Client: What is the target, and where does the binder sit?

Consultant: It is a PTS EIIA type-2 domain-containing protein. The site combines a helical face with neighbouring loops, and an 84-residue minibinder lies against it, mainly through its second helix. All structures here are computed, as is the direction of every change in binding, with no measurement to confirm them.

Client: The target sequence is: MDYKEMFDPKLIDLEVEAASEEEAFEVVAAKLKEAGMVNDGYFDGITQREQRFPTGLITQHLNIGLPHSDPEFVEKPFVFVCRLKNQVGCRQMGDSQEMQVKDLFFLGISDGKNQVGLLQAFMNLFMDESFVQAYREAEEANAVYQLFVENI

The starting binder is: SRAEELIEAIERYAEELTDRELIDQLMYYLFKVKQFKASGGSEEGFAELARRIRRNPAVIRILREADPDSPYAKRLRELLDEYR

The two are predicted to dock like this:
């Protein structure tokens, strides 16, 4: 699958206000529903999955979250880029270690084959210091969009 | 290196899985091994990481339920068993 097609400047919000991870999920879920990307069950589905299987990653360069729901809630494949104005608490994938995060990448995944590849692509990007620096310096949706489609 | 062999085994075996929860767990450990390798970690540090991976309940389930004919599941088990 060509992951570049999952990105869209309209699915990038670099100024999300939220006091918690759940509030961030609520804000983004509403935007995804309005855009036709998810169904009515998505907010509850992704929130419950994150509680059981957290998706945070502590990296050398930037802490990130990679929330993804079960496929039944996804109408069209997507990546929603969410940069929060303030850090919120979340838990690391695998070991549930508590961490702080500002950058969440909501993954609209429709099958397990895409899940493996998409997670690996994000891991590779966020291990690359130059990519992370460029991402942190990008302040507009179109710049973030171009950065992802040029590097993913 | 043992880290490179473990990376390959995890990558290849994850492609055989359909259980989305097991996929997430394997991708997390793939990330941790890649991050460890990139940081230039010691042989003893890698052994400690491998022991943590082996003790994880999802990994234990993976090794128990793996297709006995999967060469990648077999390789993953072999690599982790060196670090009991």

Each variant is made from the best design so far, the incumbent, and compared with it. What does binder Met27 to Glu do?

Consultant: It is predicted to be strongly deleterious. Methionine lies against target Val116, Leu119, Gln120 and Met123. Glutamate hydrogen-bonds to Gln120 but loses Leu119 and Met123, and binder Arg20 and Ile23 lose contacts too. A charge probably suits this largely nonpolar patch poorly. Met27 stays.

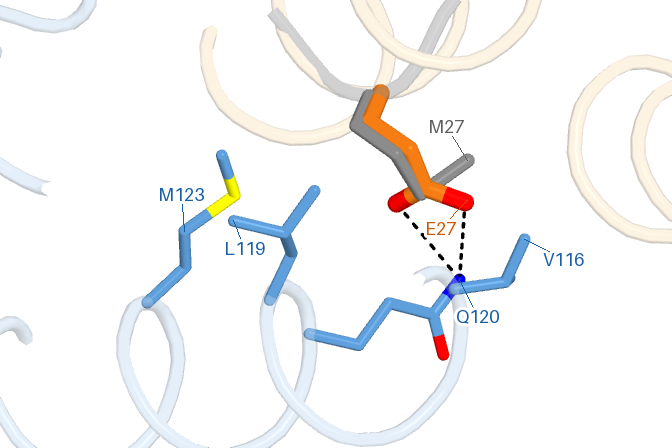
Binder Met27 to Glu, with the old side chain gray, the new one orange, and target Val116, Leu119, Gln120 and Met123 blue. Here and below, any dashes link polar atoms that lie close in one sampled model; some don't hold up in repeat predictions, and the text doesn't count them.

Client: What about binder Arg20 to Lys?

Consultant: That ranks worse, so arginine remains. Lysine keeps the contacts with target Pro71 and Gln115 but gives up the salt bridge to Asp70. The cost may come from leaving a long, charged side chain without a partner.

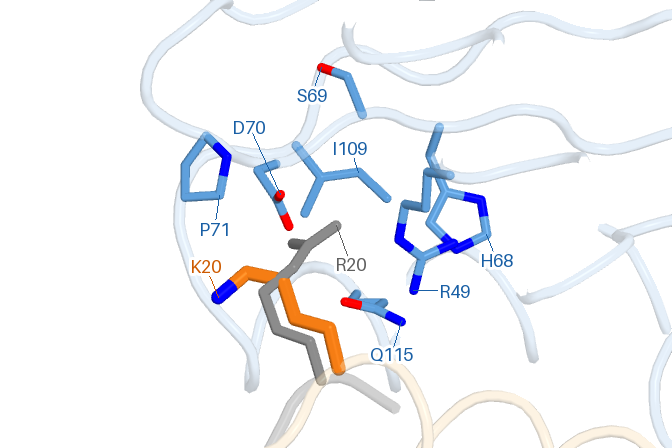
Binder Arg20 to Lys, near target Arg49, Asp70, Pro71 and Gln115.

Client: And binder Arg20 to Val with Phe31 to Leu?

Consultant: The pair is expected to reduce affinity and is dropped. Valine gains a backbone hydrogen bond to target Arg49 but loses Asp70 and Pro71. Leucine still meets target Leu57, Met123 and Met127, yet falls short of Thr59, which the larger ring reaches. Either edit could be responsible.

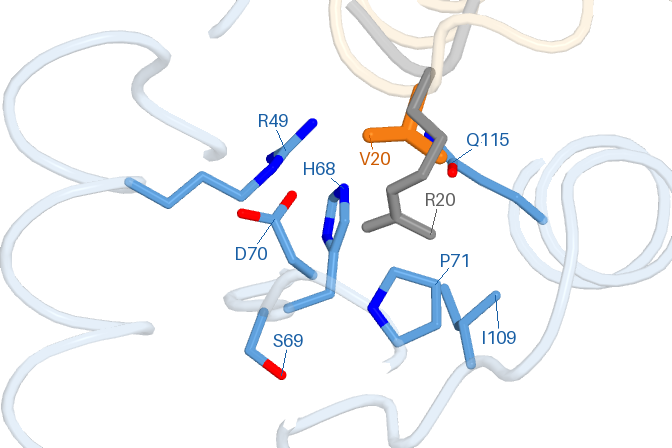
Binder Arg20 to Val, near target Arg49, Asp70, Pro71 and Gln115.

Client: How does binder Tyr28 to Glu fare?

Consultant: It ranks far worse. Tyrosine covers target Gln92, Met93 and Gly94 and hydrogen-bonds to Asp95. Glutamate loses Gln92 and brings a negative charge close to Asp95. Lost coverage and repulsion plausibly outweigh a new salt bridge from binder Lys32 to that aspartate. Tyrosine is retained.

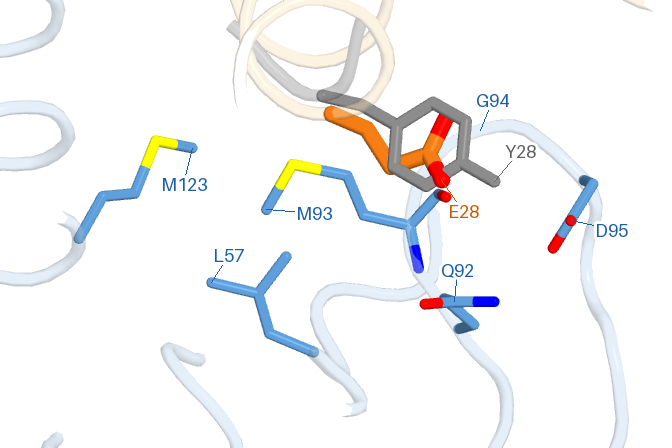
Binder Tyr28 to Glu, beside target Gln92, Met93, Gly94 and Asp95.

Client: What of binder Arg20 to Leu with Tyr28 to Arg?

Consultant: A large loss of affinity is predicted, and neither is kept. Leu20 loses the salt bridge to target Asp70 while gaining a backbone hydrogen bond to Arg49. Arg28 forms a salt bridge with target Asp95 and hydrogen bonds to Gln92 and the Met93 backbone. Those look favorable, so the contacts do not readily explain the size of the drop.

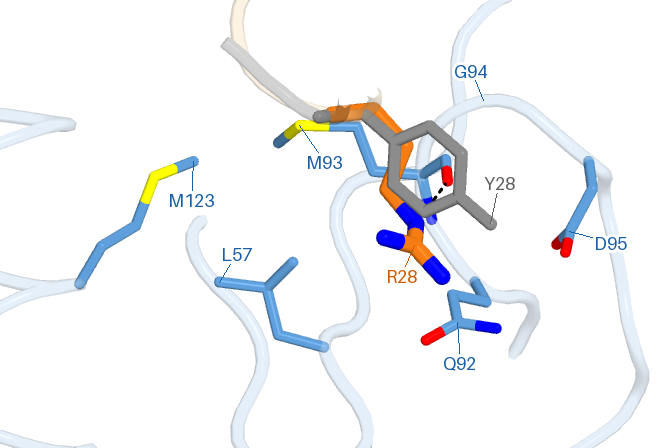
Binder Tyr28 to Arg, beside target Gln92, Met93, Gly94 and Asp95.

Client: What happens with binder Gln35 to Glu?

Consultant: This is predicted to be beneficial and becomes the incumbent. Glutamine only grazes the target loop from Ile58 to Gln60, along with Met127. Glutamate settles against Gln60 and hydrogen-bonds to its backbone, probably because a carboxylate is a good acceptor. Binder Glu11 also gains a hydrogen bond to target Gln120.

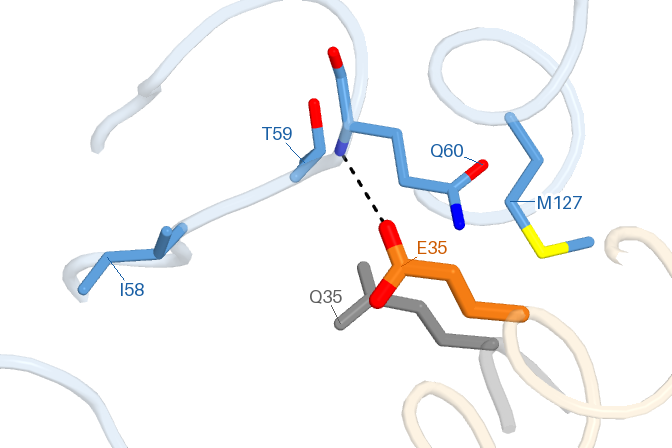
Binder Gln35 to Glu, by target Ile58, Thr59, Gln60 and Met127.

Client: How about binder Arg20 to Ser with Tyr28 to Phe?

Consultant: The variant ranks better, and both edits carry forward. Serine gives up the salt bridge to target Asp70, but hydrogen-bonds to Arg49 and Gln115 and removes a positive charge near Arg49. Phenylalanine trades the hydrogen bond to target Asp95 for packing against it, adds Leu57, and still covers Gln92 through Gly94. Both lost bonds appear dispensable, though the credit cannot be divided.

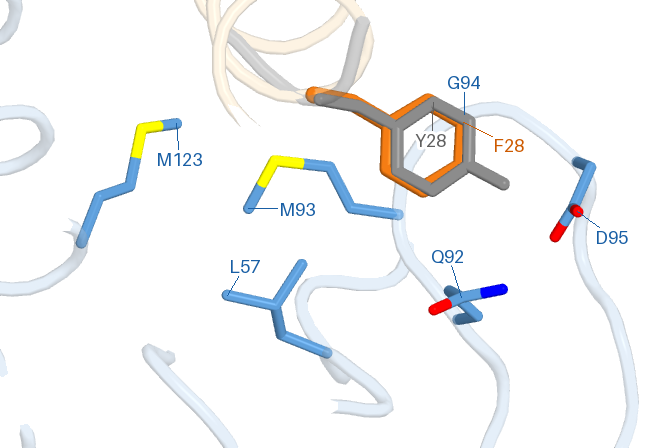
Binder Tyr28 to Phe, with target Leu57 and Gln92 through Asp95.

Client: And binder Glu15 to Leu with Glu21 to Pro?

Consultant: Together they are expected to enhance affinity, giving a new incumbent. On the first helix, Glu15 scarcely reaches target Val116, whereas leucine rests on it and on Lys113. Proline keeps the contact with target Phe53 and may steady the start of the second helix. Binder Ile23 shifts from target Val116 to Gly112, and binder Gln25 gains a hydrogen bond to the target Gly94 backbone. Meanwhile, binder Met27 and Phe28 lose target Met123 and Leu57, respectively.

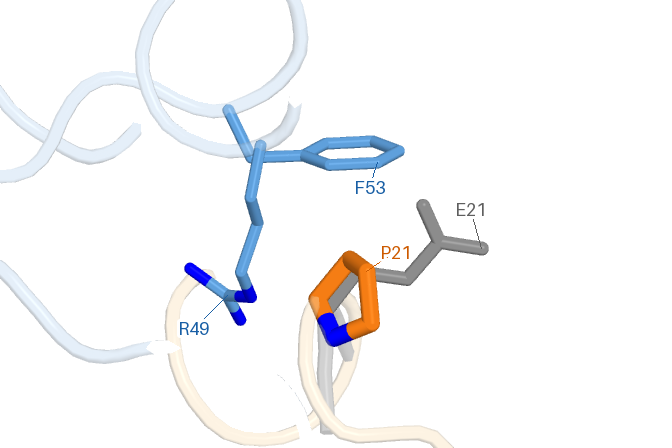
Binder Glu21 to Pro, near target Arg49 and Phe53.

Client: What does binder Leu15 to Glu with Glu48 to Ala do?

Consultant: It is predicted to be deleterious, so the incumbent stands. Glu15 touches target Val116 but loses Lys113, and binder Met27 loses target Gln120. Position 48, on the third helix, has no lasting target contact either way, which makes the loss of leucine's nonpolar packing the likelier cause.

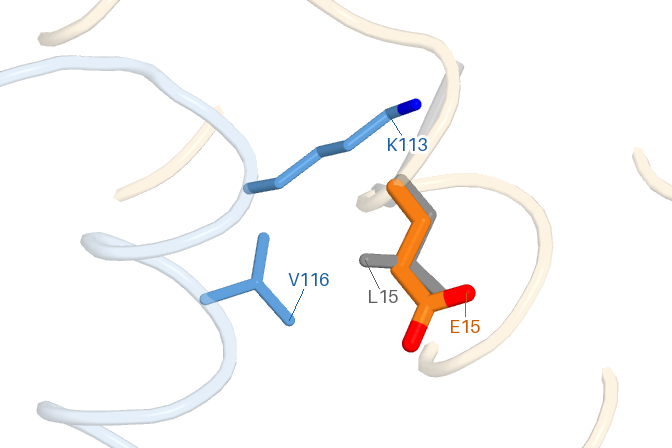
Binder Leu15 to Glu, beside target Lys113 and Val116.

Client: What about binder Glu11 to Asp, Phe28 to Met and Glu35 to Asp?

Consultant: That combination ranks much worse and is discarded. The shorter Asp11 loses the hydrogen bond to target Gln120. Met28 keeps target Met93 and Gly94 but leaves Gln92 and Asp95 uncovered. Position 35 makes only glancing contact here, before and after. Reduced reach and the missing ring are both plausible causes.

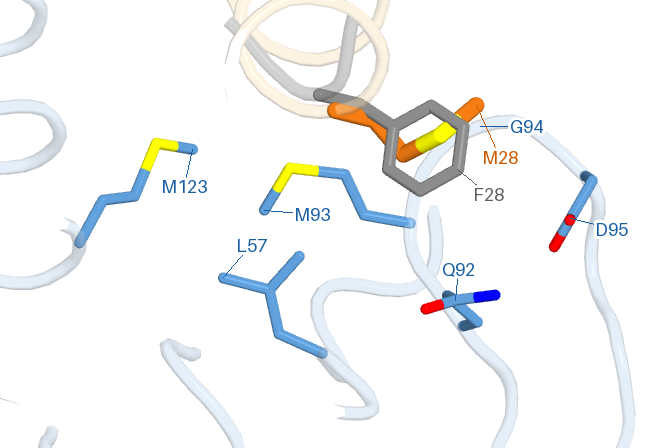
Binder Phe28 to Met, beside target Gln92, Met93, Gly94 and Asp95.

Client: How do binder Leu22 to Ala, Leu30 to Phe and Glu48 to Ala fare?

Consultant: They rank better, and all join the incumbent. Positions 22 and 48 make no persistent target contact. Phe30 lies on target Gln120 as leucine does, perhaps offering a broader surface. Binder Ile23 regains target Val116, and binder Glu35 recovers its packing and hydrogen bond at target Gln60. The binder may sit more snugly, but no single edit can be credited.

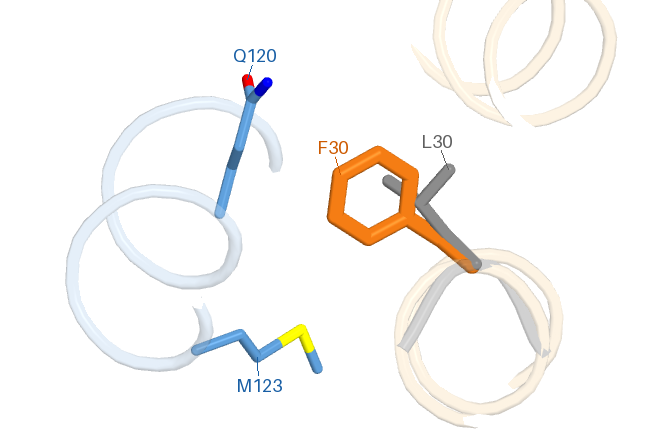
Binder Leu30 to Phe, near target Gln120 and Met123.

Client: And binder Asp24 to Gly, Phe28 to Tyr and Phe30 to Leu?

Consultant: These are expected to reduce affinity sharply, and none is adopted. Glycine erases aspartate's salt bridge to target Arg49 and its hydrogen bonds to His68 and Gln115. Tyr28 adds a hydrogen bond to target Asp95, and Leu30 still meets Gln120. The binder shifts position, with Glu11, Leu15 and Ser20 losing contacts. Gly24 is the main suspect, since it removes a polar network and may loosen the helix.

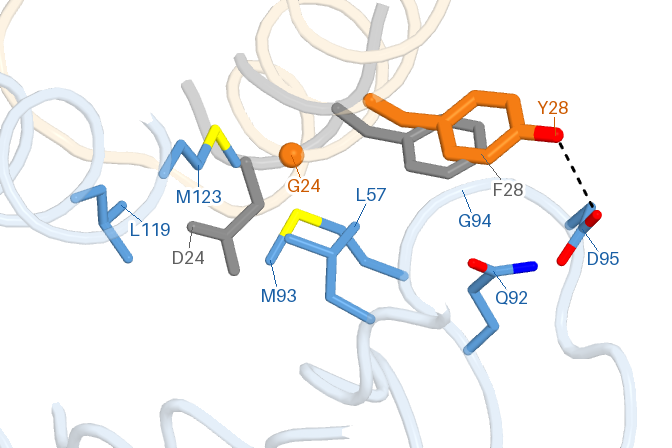
Binder Phe28 to Tyr and Asp24 to Gly, with target Leu57, Gln92 through Asp95, Leu119 and Met123.

Client: What of binder Phe28 to Tyr with Glu35 to Asp?

Consultant: This is predicted to be neutral, leaving the incumbent in place. Tyrosine covers the same target stretch and hydrogen-bonds to Asp95. Aspartate hydrogen-bonds to target Gln60, though without glutamate's packing or backbone bond. Either ring seems acceptable, which strengthens the suspicion of Gly24 in the previous variant.

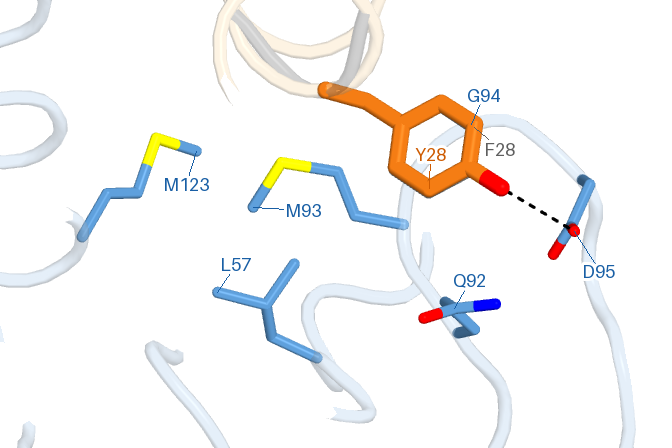
Binder Phe28 to Tyr, beside target Gln92, Met93, Gly94 and Asp95.

Client: What happens with binder Ser20 to Gly and Phe30 to Ala?

Consultant: The variant ranks about the same and is not carried forward. Glycine loses serine's side-chain hydrogen bonds to target Arg49 and Gln115 but keeps the backbone bond to Gln115. Alanine loses target Gln120, while binder Lys32 gains a hydrogen bond to target Gln92. Neither original side chain appears essential.

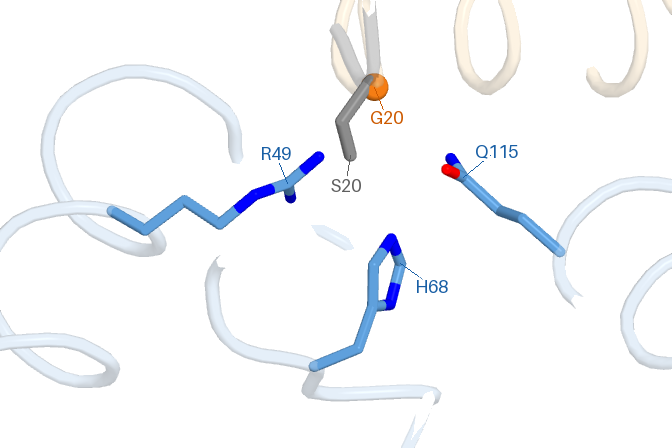
Binder Ser20 to Gly, near target Arg49, His68 and Gln115.

Client: How about binder Ser20 to Val, Gln25 to Lys and Lys34 to Ile?

Consultant: The set is predicted to be highly deleterious, so the incumbent holds. Valine merely brushes target Arg49 and Gln115, losing even the backbone bond that glycine keeps. Lys25 preserves the contacts with target Gly94. Ile34 still touches target Met127 but cannot make lysine's hydrogen bond to Asn124. The lost bonds at positions 20 and 34 may both matter.

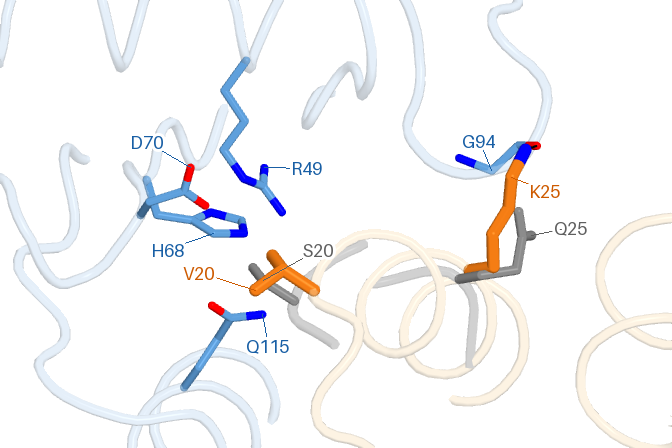
Binder Ser20 to Val and Gln25 to Lys, with target Arg49, Gly94 and Gln115.

Client: And binder Ile23 to Phe with Met27 to Gln?

Consultant: They rank far worse and are left behind. Phe23 keeps target Val116 but loses Gly112 and Gln115, perhaps because the ring fits poorly. Gln27 hydrogen-bonds to target Gln120 and the Val116 backbone but loses Leu119. Binder Glu11, Leu15 and Ser20 also lose contacts. As with Glu27, polar bonds seem a poor exchange for nonpolar packing, although Phe23 may share the blame.

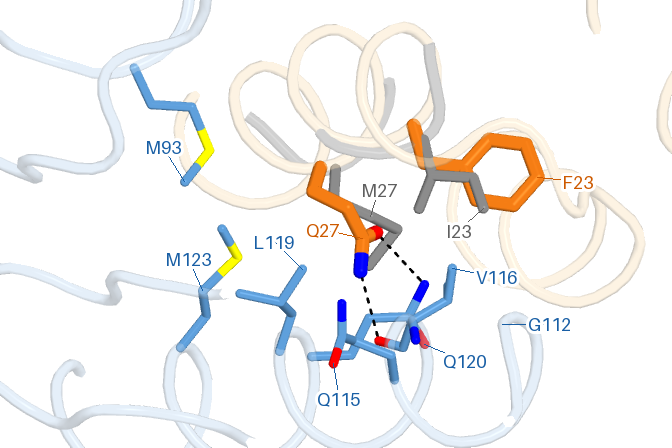
Binder Met27 to Gln and Ile23 to Phe, with target Gly112, Gln115, Val116, Leu119 and Gln120.

Client: What does binder Ala14 to Met with Glu35 to Asp do?

Consultant: Lower affinity is expected, and neither edit stays. Methionine presses on target Val116, which alanine hardly touches, but binder Leu15 loses target Lys113. Asp35 again hydrogen-bonds to target Gln60 without glutamate's packing. Since Asp35 is tolerated alongside Tyr28, crowding by Met14 is the likelier explanation.

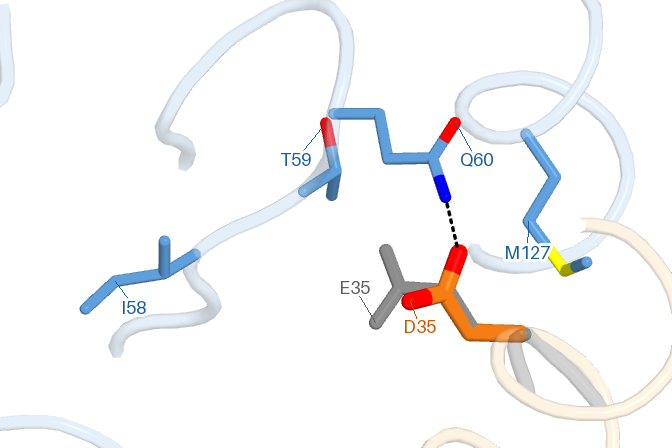
Binder Glu35 to Asp, by target Ile58, Thr59, Gln60 and Met127.

Client: What about binder Met27 to Phe?

Consultant: It ranks worse, so methionine remains. The ring keeps target Val116, Leu119 and Gln120 and adds Met123, while binder Glu35 loses its packing against target Gln60. Being nonpolar is apparently not enough, and methionine's flexible chain may fit where a rigid ring cannot settle as well.

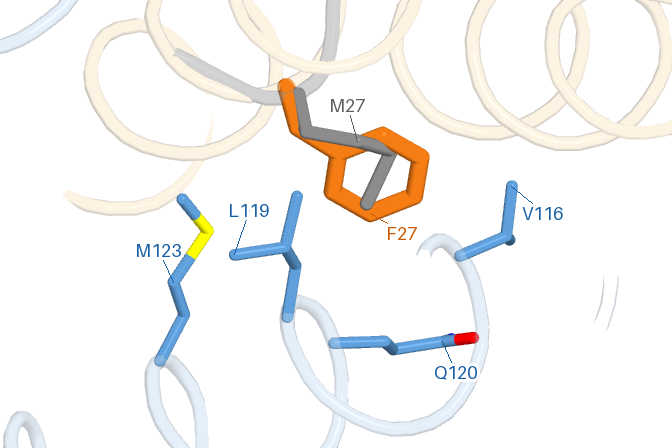
Binder Met27 to Phe, against target Val116, Leu119, Gln120 and Met123.

Client: And binder Ala3 to Pro with Arg61 to Gln?

Consultant: The pair is predicted to be neutral and is not adopted. These positions, on the first and fourth helices, have no sustained contact with the target before or after, which is consistent with the result.

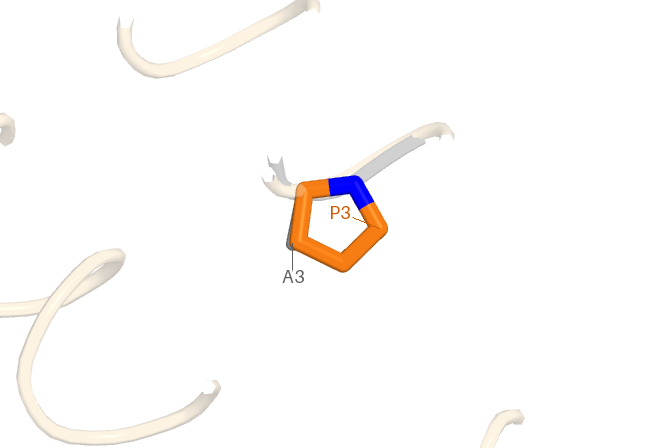
Binder Ala3 to Pro, with no target residue close enough to be drawn.

Client: Which design is best overall?

Consultant: The incumbent carrying binder Glu15 to Leu, Arg20 to Ser, Glu21 to Pro, Leu22 to Ala, Tyr28 to Phe, Leu30 to Phe, Gln35 to Glu and Glu48 to Ala. It ranks far better than the start, and its interface is predicted with confidence.

Its sequence is: SRAEELIEAIERYALELTDSPAIDQLMFYFFKVKEFKASGGSEEGFAALARRIRRNPAVIRILREADPDSPYAKRLRELLDEYR

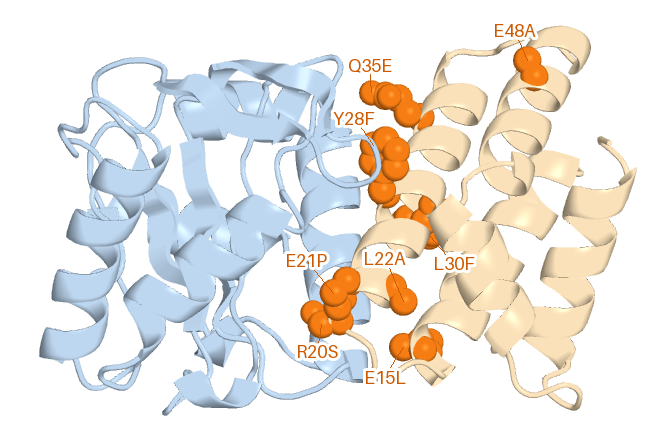
The whole final complex, with the target pale blue, the binder pale orange, and side chains that differ from the start as orange spheres.

Client: What does this target want from a binder?

Consultant: The predictions favor a second helix with a nonpolar centre. That means flexible Met27 against target Val116 and Leu119, Ile23 beside it, an aromatic ring at 28 over target Gln92 through Asp95, and Phe31 against target Leu57, Thr59, Met123 and Met127. From the first helix, Leu15 extends the packing to target Lys113.

Around this, they favor polar partners: binder Asp24 for target Arg49, His68 and Gln115, binder Glu35 for the target Gln60 backbone, binder Lys34 for target Asn124, and binder Glu11 for target Gln120. A small residue suits binder position 20, proline is accommodated at 21, and 30 appears tolerant.

They disfavor polar or aromatic replacements at binder position 27, losing the ring at 28, glycine at 24, and added bulk at 14 or 23. The evidence is clearest for positions 27 and 28, where single edits are tested, while most other preferences are inferred from edits made together.